# Interface mutations in an antibody Fv against CsdE

A loop glutamate stood out in the modelled binding site on the sulfur acceptor protein CsdE, where residues from both chains of an antibody Fv converged on it.

Target sequence: MPAALDELVEELRDADRQERIELLIDLANDLPPLPDRLSHHKDEAHRVPECQSPVFLFLEREGPKVRIFAEVPPEAPTVRGFVCLLVQGLDGATAAEILDVPNDLIQRTGMAELLGMQRASGLAGVLRRLKLMVARAESDDPASN

Starting Fv: VH: QVQLQESGPGLVKPSETLSLTCTVSGFSVRDDDWHWVRQAPGKGLEWLGVILVGGYTIYNTPFTSRLTISVDTSKNQFSLKLSSVTAADTAVYYCARIYDGGFAHWGQGTLVTVSS VL: EIVLTQSPDFQSVTPKEKVTITCRASQSVEDYLHWYQQKPDQSPKLLIKHASQSVSGIPSRFSGSGSGTDFTLTINSLEAEDAATYYCQQSQKLPFTFGQGTKLEIK

Predicted complex (target, then binder):
Amino acid sequence: MPAALDELVEELRDADRQERIELLIDLANDLPPLPDRLSHHKDEAHRVPECQSPVFLFLEREGPKVRIFAEVPPEAPTVRGFVCLLVQGLDGATAAEILDVPNDLIQRTGMAELLGMQRASGLAGVLRRLKLMVARAESDDPASN
Amino acid sequence: QVQLQESGPGLVKPSETLSLTCTVSGFSVRDDDWHWVRQAPGKGLEWLGVILVGGYTIYNTPFTSRLTISVDTSKNQFSLKLSSVTAADTAVYYCARIYDGGFAHWGQGTLVTVSS
Amino acid sequence: EIVLTQSPDFQSVTPKEKVTITCRASQSVEDYLHWYQQKPDQSPKLLIKHASQSVSGIPSRFSGSGSGTDFTLTINSLEAEDAATYYCQQSQKLPFTFGQGTKLEIK
């Protein structure tokens, strides 16, 4: 698991309930808007279907590094905060590092207890879809073969 | 199916505290964010504030010193208190919930009149 | 705070005609703009979310368009039951704000 993500997860786990929410709100404010080149491609292929809010994910390759972009509605600040945590923790990592993230990361961070089962399920879907998109990009990359 | 219903006194005296409760049915009040919106008679809608999952509150700027939003999980309710009211606070008060973008769920609204 | 200005304030329209209502934001709200219908003595009802996305249970004659600062609600083939006040609302930035409303009457 990339060190940047591990540090963010440790901060979240070490915080009490109120501090966890405040961290997510602060992170939500840091999620950059999509680059213009991607904002015209918000379609079902980039939507995370597990989220009730329209969350979109995009990947781009920069050599061995994976660039990650997301859009999350500002009216869902705790979801937006956690997606920002994933983006900040994983952007610029290698495909191998991203695929190494535990599938149960969302459960390990206690998001069901903090945000409820519906939001936690959506966030688990974000991670699962991100890893699936990375895996697909790896099988299509000539340099990986 | 989520249902919201406001309750509380319809008449409040100037300088006193307006206190309203929203009862949530079909969903746990713990598990979402809950909003208050008001509408003065013949006027438009005004967002007052929100209480997020976990208890963090965000208030519209004019109300930051007078407004308190809280949750009572044992009754599956959330509440609004607005202190030091004047005639300008006369309005229909709505509780509301965002679902998949926009305010998809609203209470029926309750008129609160501020008058001597 | 982001000011939303609707146009027109009032419109009297004939059934079966196309109606457009505009909403202009004082700064970009991207597509975080929503439309509501409110009939007398009723709560607002969500019609369109995220500028142009349909809402379950809303008739297909209602559609939305726009992004950034300029948005339009369109009612294709107006029906008598559409007499109401219509509001836009932005959720890009706190505090959330509403337009002043557009009242539609049916001739």

All structures and rankings here were predictions, and none was tested by experiment. Numbering runs sequentially along each chain; Fv residues are marked heavy or light, and the others, including that glutamate, E75, belong to the target. Each variant was built on and compared with the baseline, the best design up to that point.

## Heavy I98->R

Heavy I98, in CDR-H3, rested against target E75. With arginine in its place, the variant ranked far worse and could not be placed reliably on the target. Although its charge complemented the glutamate, arginine may have been too long or too polar for this spot.

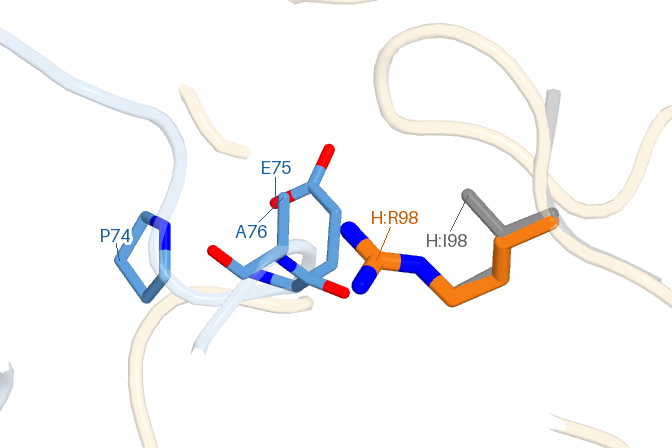
Heavy I98->R laid onto the baseline pose near target P74, E75 and A76, with the old side chain gray, the new one orange and target residues blue. In every panel, a dashed line is a polar contact in that particular model; a bond that most other predictions lack is treated as absent in the text.

## Heavy D32->E and light Y32->M

Heavy D32 formed a salt bridge with target R119, while light Y32 hydrogen-bonded to E71 and lay against P73 and P74. Changing them to glutamate and methionine gave a far worse ranking. No dependable binding mode emerged. A longer acid or the missing aromatic ring could have been responsible.

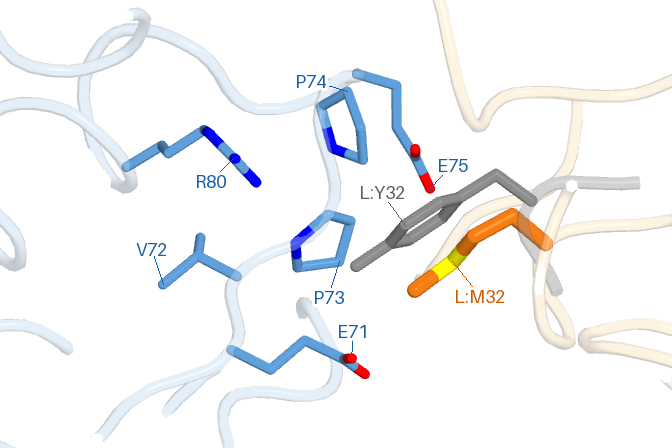
Light Y32->M beside target E71, P73 and P74.

## Heavy V53->W

Tryptophan replaced heavy V53, a CDR-H2 residue touching target L115. This variant ranked worse. Its position on the target was uncertain, perhaps because the indole needed more room than the site offered.

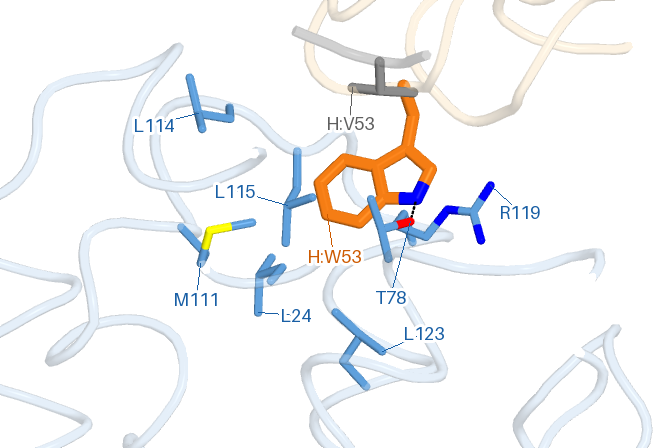
Heavy V53->W with target T78, L114, L115 and R119.

## Heavy G54->D and heavy I98->N

Heavy G54, which grazed target R17, I21 and L114, became aspartate, and heavy I98, against E75, became asparagine. The pair ranked far worse and yielded no trustworthy contacts. A charge near hydrophobic target residues and the loss of a nonpolar CDR-H3 side chain were both plausible causes.

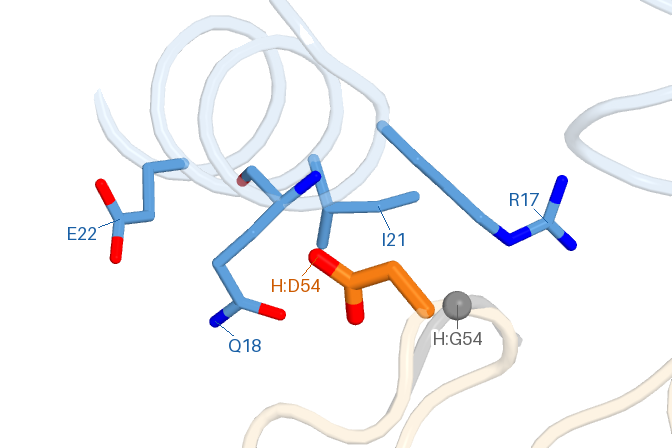
Heavy G54->D laid onto the baseline pose near target R17, Q18, I21 and E22.

## Heavy V53->G

Glycine removed the side chain with which heavy V53 contacted target L115. The ranking was essentially unchanged, and the baseline kept valine. Glycine made only glancing contact with L114 and R119. Taken with the tryptophan variant, this suggested that excess bulk mattered more here than the valine contact did.

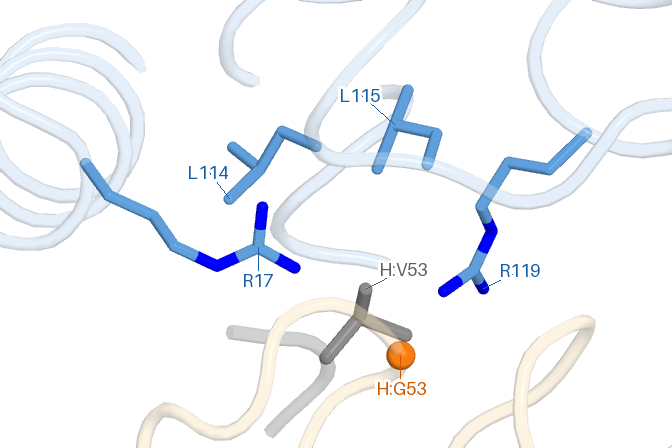
Heavy V53->G near target R17, L114, L115 and R119.

## Light Y32->L

Light Y32, the CDR-L1 partner of target E71, P73 and P74, was mutated on its own to leucine. The result ranked far worse. The model gave no reliable arrangement of the complex. Aromatic rings stack well on prolines, and an aliphatic side chain probably could not substitute; leucine also lacked the hydroxyl that had reached E71.

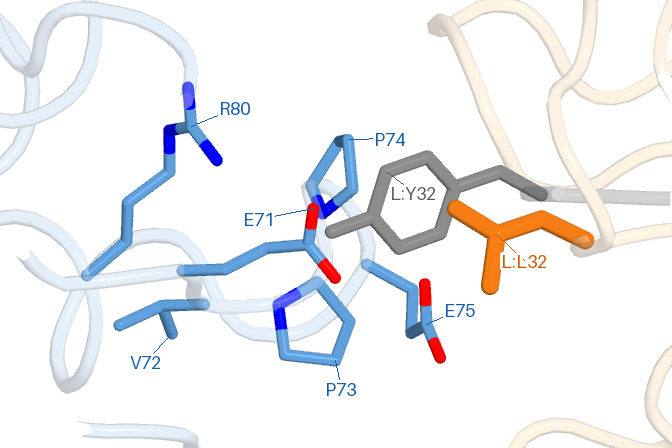
Light Y32->L beside the target stretch from E71 to E75.

## Heavy I98->Y and light H50->V

Heavy I98 touched target E75, and light H50, in CDR-L2, hydrogen-bonded to it while contacting P54. With tyrosine and valine at these respective positions, the variant ranked worse. Its docking was unresolved. Crowding by tyrosine or loss of the histidine's hydrogen bond may have disturbed the fit around E75.

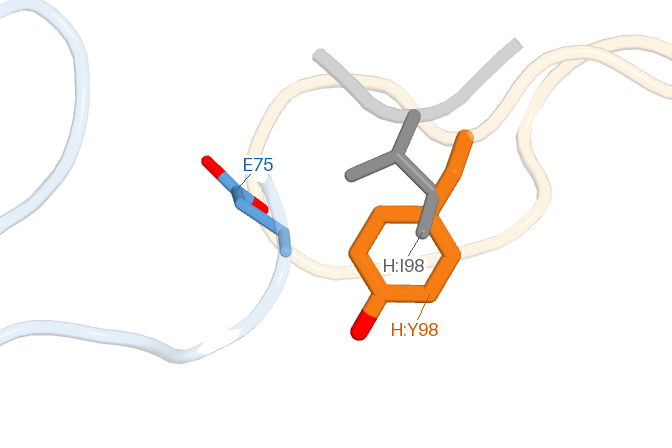
Heavy I98->Y next to target E75.

## Heavy G54->I

Isoleucine replaced heavy G54, which had only brushed target R17, I21 and L114. The variant ranked far better and became the baseline. The new side chain nestled among I21, L24, I25, T78 and L114, probably filling a largely hydrophobic hollow that glycine had left empty. Heavy V53 gained contact with T78, and heavy D31 gained a hydrogen bond to the M117 backbone. These gains apparently outweighed the loss of heavy D33's salt bridge to R119 and heavy Y56's contact with E22.

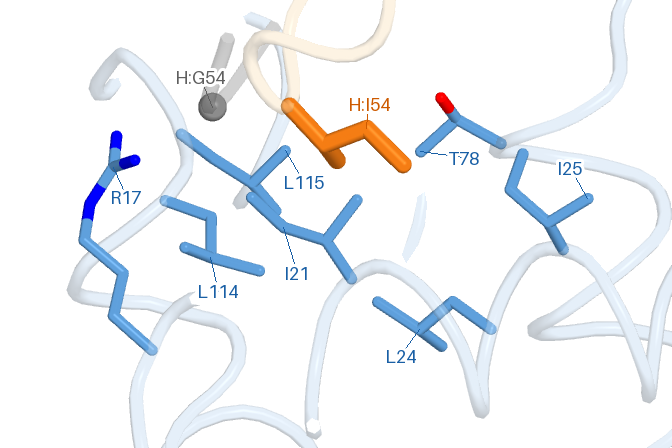
Heavy G54->I among target I21, L24, I25, T78 and L114.

## Heavy F27->N

Heavy F27, in CDR-H1, lay in marginal contact with target Q118. An asparagine there ranked about level with the baseline and was not retained. Its contact with Q118 was equally faint, suggesting that the position contributed little. The salt bridge between light D31 and target K42 also disappeared, without evident cost.

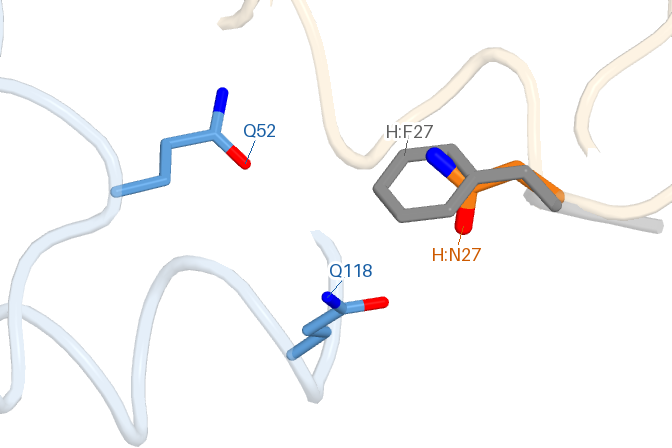
Heavy F27->N near target Q52 and Q118.

## Heavy I98->R and heavy Y99->Q

Heavy I98 and heavy Y99, which met target E75 and Q52 respectively, became arginine and glutamine. This combination ranked far worse, and its binding geometry was indeterminate. Arginine alone had been damaging in the starting design and was probably sufficient again, leaving the effect of glutamine unknown.

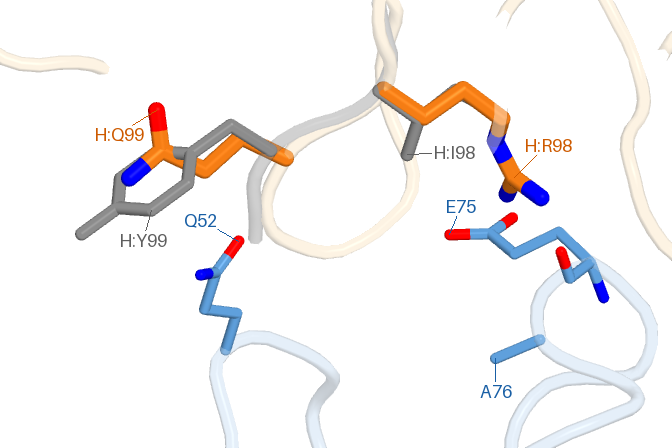
Heavy I98->R and heavy Y99->Q laid onto the baseline pose near target Q52, E75 and A76.

## Heavy Y56->K and light L94->F

Lysine replaced heavy Y56, which leaned on target I21 and I25, and phenylalanine replaced light L94, a CDR-L3 residue without a persistent target contact. Together they ranked better, and both were carried forward. The lysine kept contact with I21 and formed a salt bridge with E22, while the phenylalanine reached P77. Lysine's aliphatic stem and charged tip seemed suited to a hydrophobic patch with an acidic rim, as did an aromatic ring to proline, but neither mutation was tested alone.

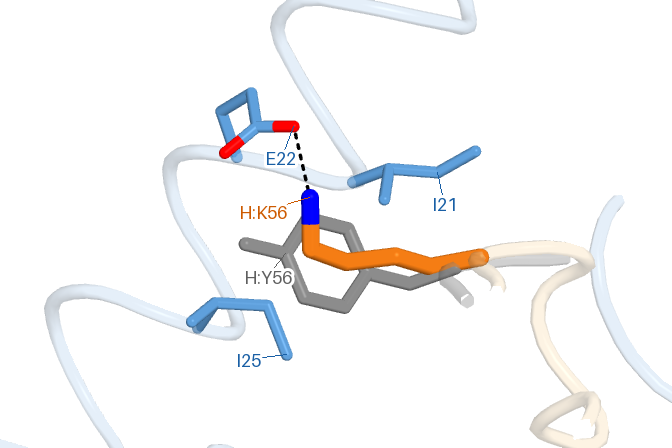
Heavy Y56->K beside target I21, E22 and I25.

## Heavy D31->Y and light H50->I

Heavy D31 contacted target G116 and Q118 and hydrogen-bonded to the backbone of M117, Q118 and R119; light H50 touched P54 and bonded to E75. Their mutation to tyrosine and isoleucine produced a variant that ranked far worse. Both new residues preserved the packing, but of their hydrogen bonds only that from the main chain of heavy residue 31 to R119 survived. Heavy R30 traded its G116 contacts for a bond to the E113 backbone, and heavy D32 lost a bond to Q52. Packing apparently could not replace the polar interactions, although each mutation's share remained unclear.

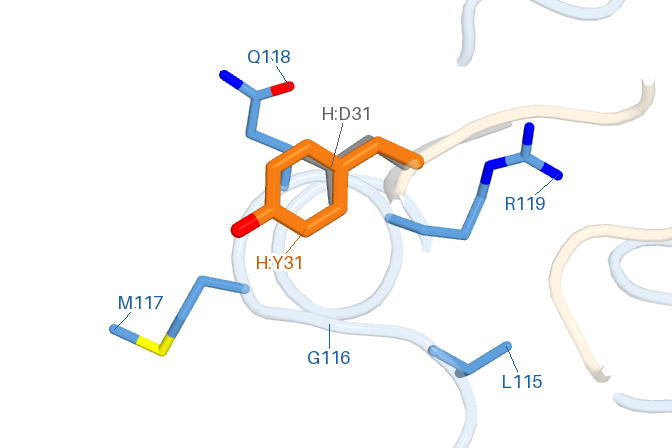
Heavy D31->Y along the target stretch from L115 to R119.

## Heavy R30->G and light V55->A

Heavy R30 lay against target L115 and G116 and hydrogen-bonded to the backbone from L114 to G116, whereas light V55 had no stable target contact. Shortening them to glycine and alanine left the ranking much the same, and the baseline stood. The glycine merely skimmed G116. The lost contacts did not explain so small an effect; the arginine's bonds may have been readily replaced by water.

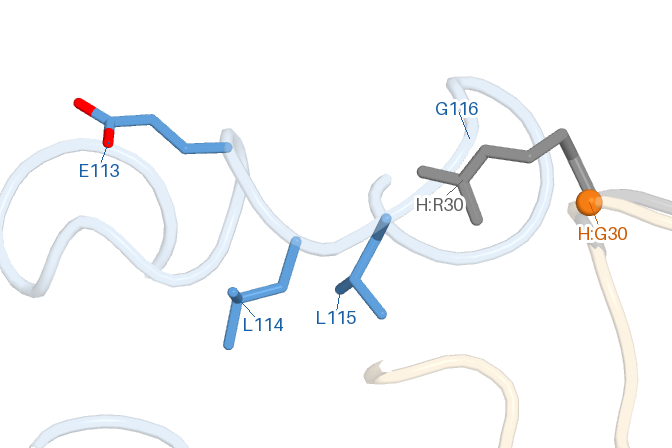
Heavy R30->G near target E113, L114, L115 and G116.

## Heavy G101->S and light D31->K

Heavy G101, in slight contact with target E75, became serine. Light D31, salt-bridged to K42 but close to the like-charged E71, became lysine. The variant ranked better, and both mutations were kept. The serine only grazed P54 and E75, and the lysine held no lasting contact. Light H50 shifted from P54 to P73, and light Y32 lost its bond to E71. Relief of repulsion near E71 or a steadier CDR-H3 might have helped, but the contacts did not settle the cause.

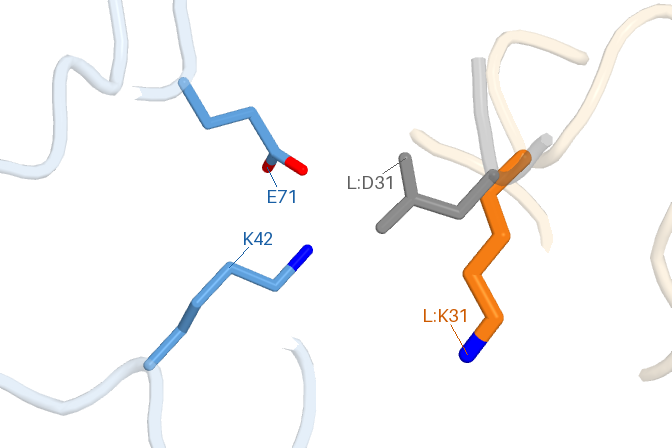
Light D31->K with target K42 and E71.

## The resulting design and the preferences of the site

The best design combined heavy G54->I, heavy Y56->K, heavy G101->S, light D31->K and light L94->F. It ranked far better than the start, and its interface was predicted with confidence.

Final Fv: VH: QVQLQESGPGLVKPSETLSLTCTVSGFSVRDDDWHWVRQAPGKGLEWLGVILVIGKTIYNTPFTSRLTISVDTSKNQFSLKLSSVTAADTAVYYCARIYDSGFAHWGQGTLVTVSS VL: EIVLTQSPDFQSVTPKEKVTITCRASQSVEKYLHWYQQKPDQSPKLLIKHASQSVSGIPSRFSGSGSGTDFTLTINSLEAEDAATYYCQQSQKFPFTFGQGTKLEIK

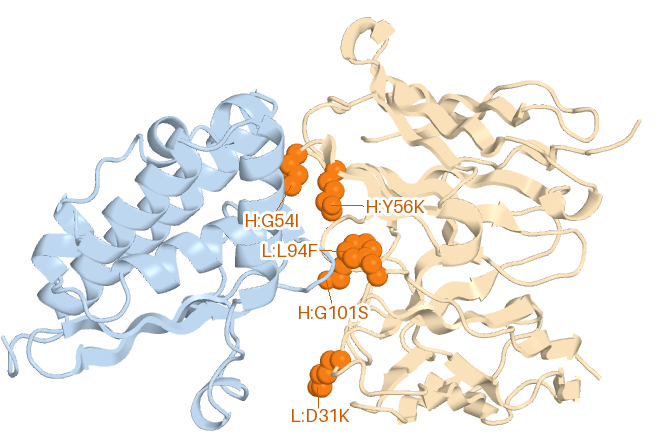
The whole final complex, with the target pale blue, the Fv pale orange and side chains that differ from the start as orange spheres.

The predictions most clearly favored a hydrophobic side chain, isoleucine, at heavy 54, against target I21, L24, I25, T78 and L114. Around E75 they favored keeping heavy I98 and the hydrogen-bonding light H50, alongside the untested light S91 and light F96. They preferred an aromatic residue at light 32 over P73 and P74, where the ring seemed more important than the bond to E71, and aspartate at heavy 31 facing the backbone around Q118 and R119. The evidence for light H50 and heavy D31 came only from a paired mutation. Likewise, only pairs supported lysine at heavy 56 near E22, phenylalanine at light 94 on P77, serine at heavy 101 and lysine in place of the acid at light 31.

Heavy 27 and heavy 30 tolerated smaller residues, as did heavy 53 in the starting design. The changes to avoid, according to the predictions, were great bulk at heavy 53, aliphatic replacements for light Y32, joint removal of the polar groups of heavy D31 and light H50, and arginine or possibly other polar or large residues at heavy 98, however attractive a positive charge beside E75 might appear.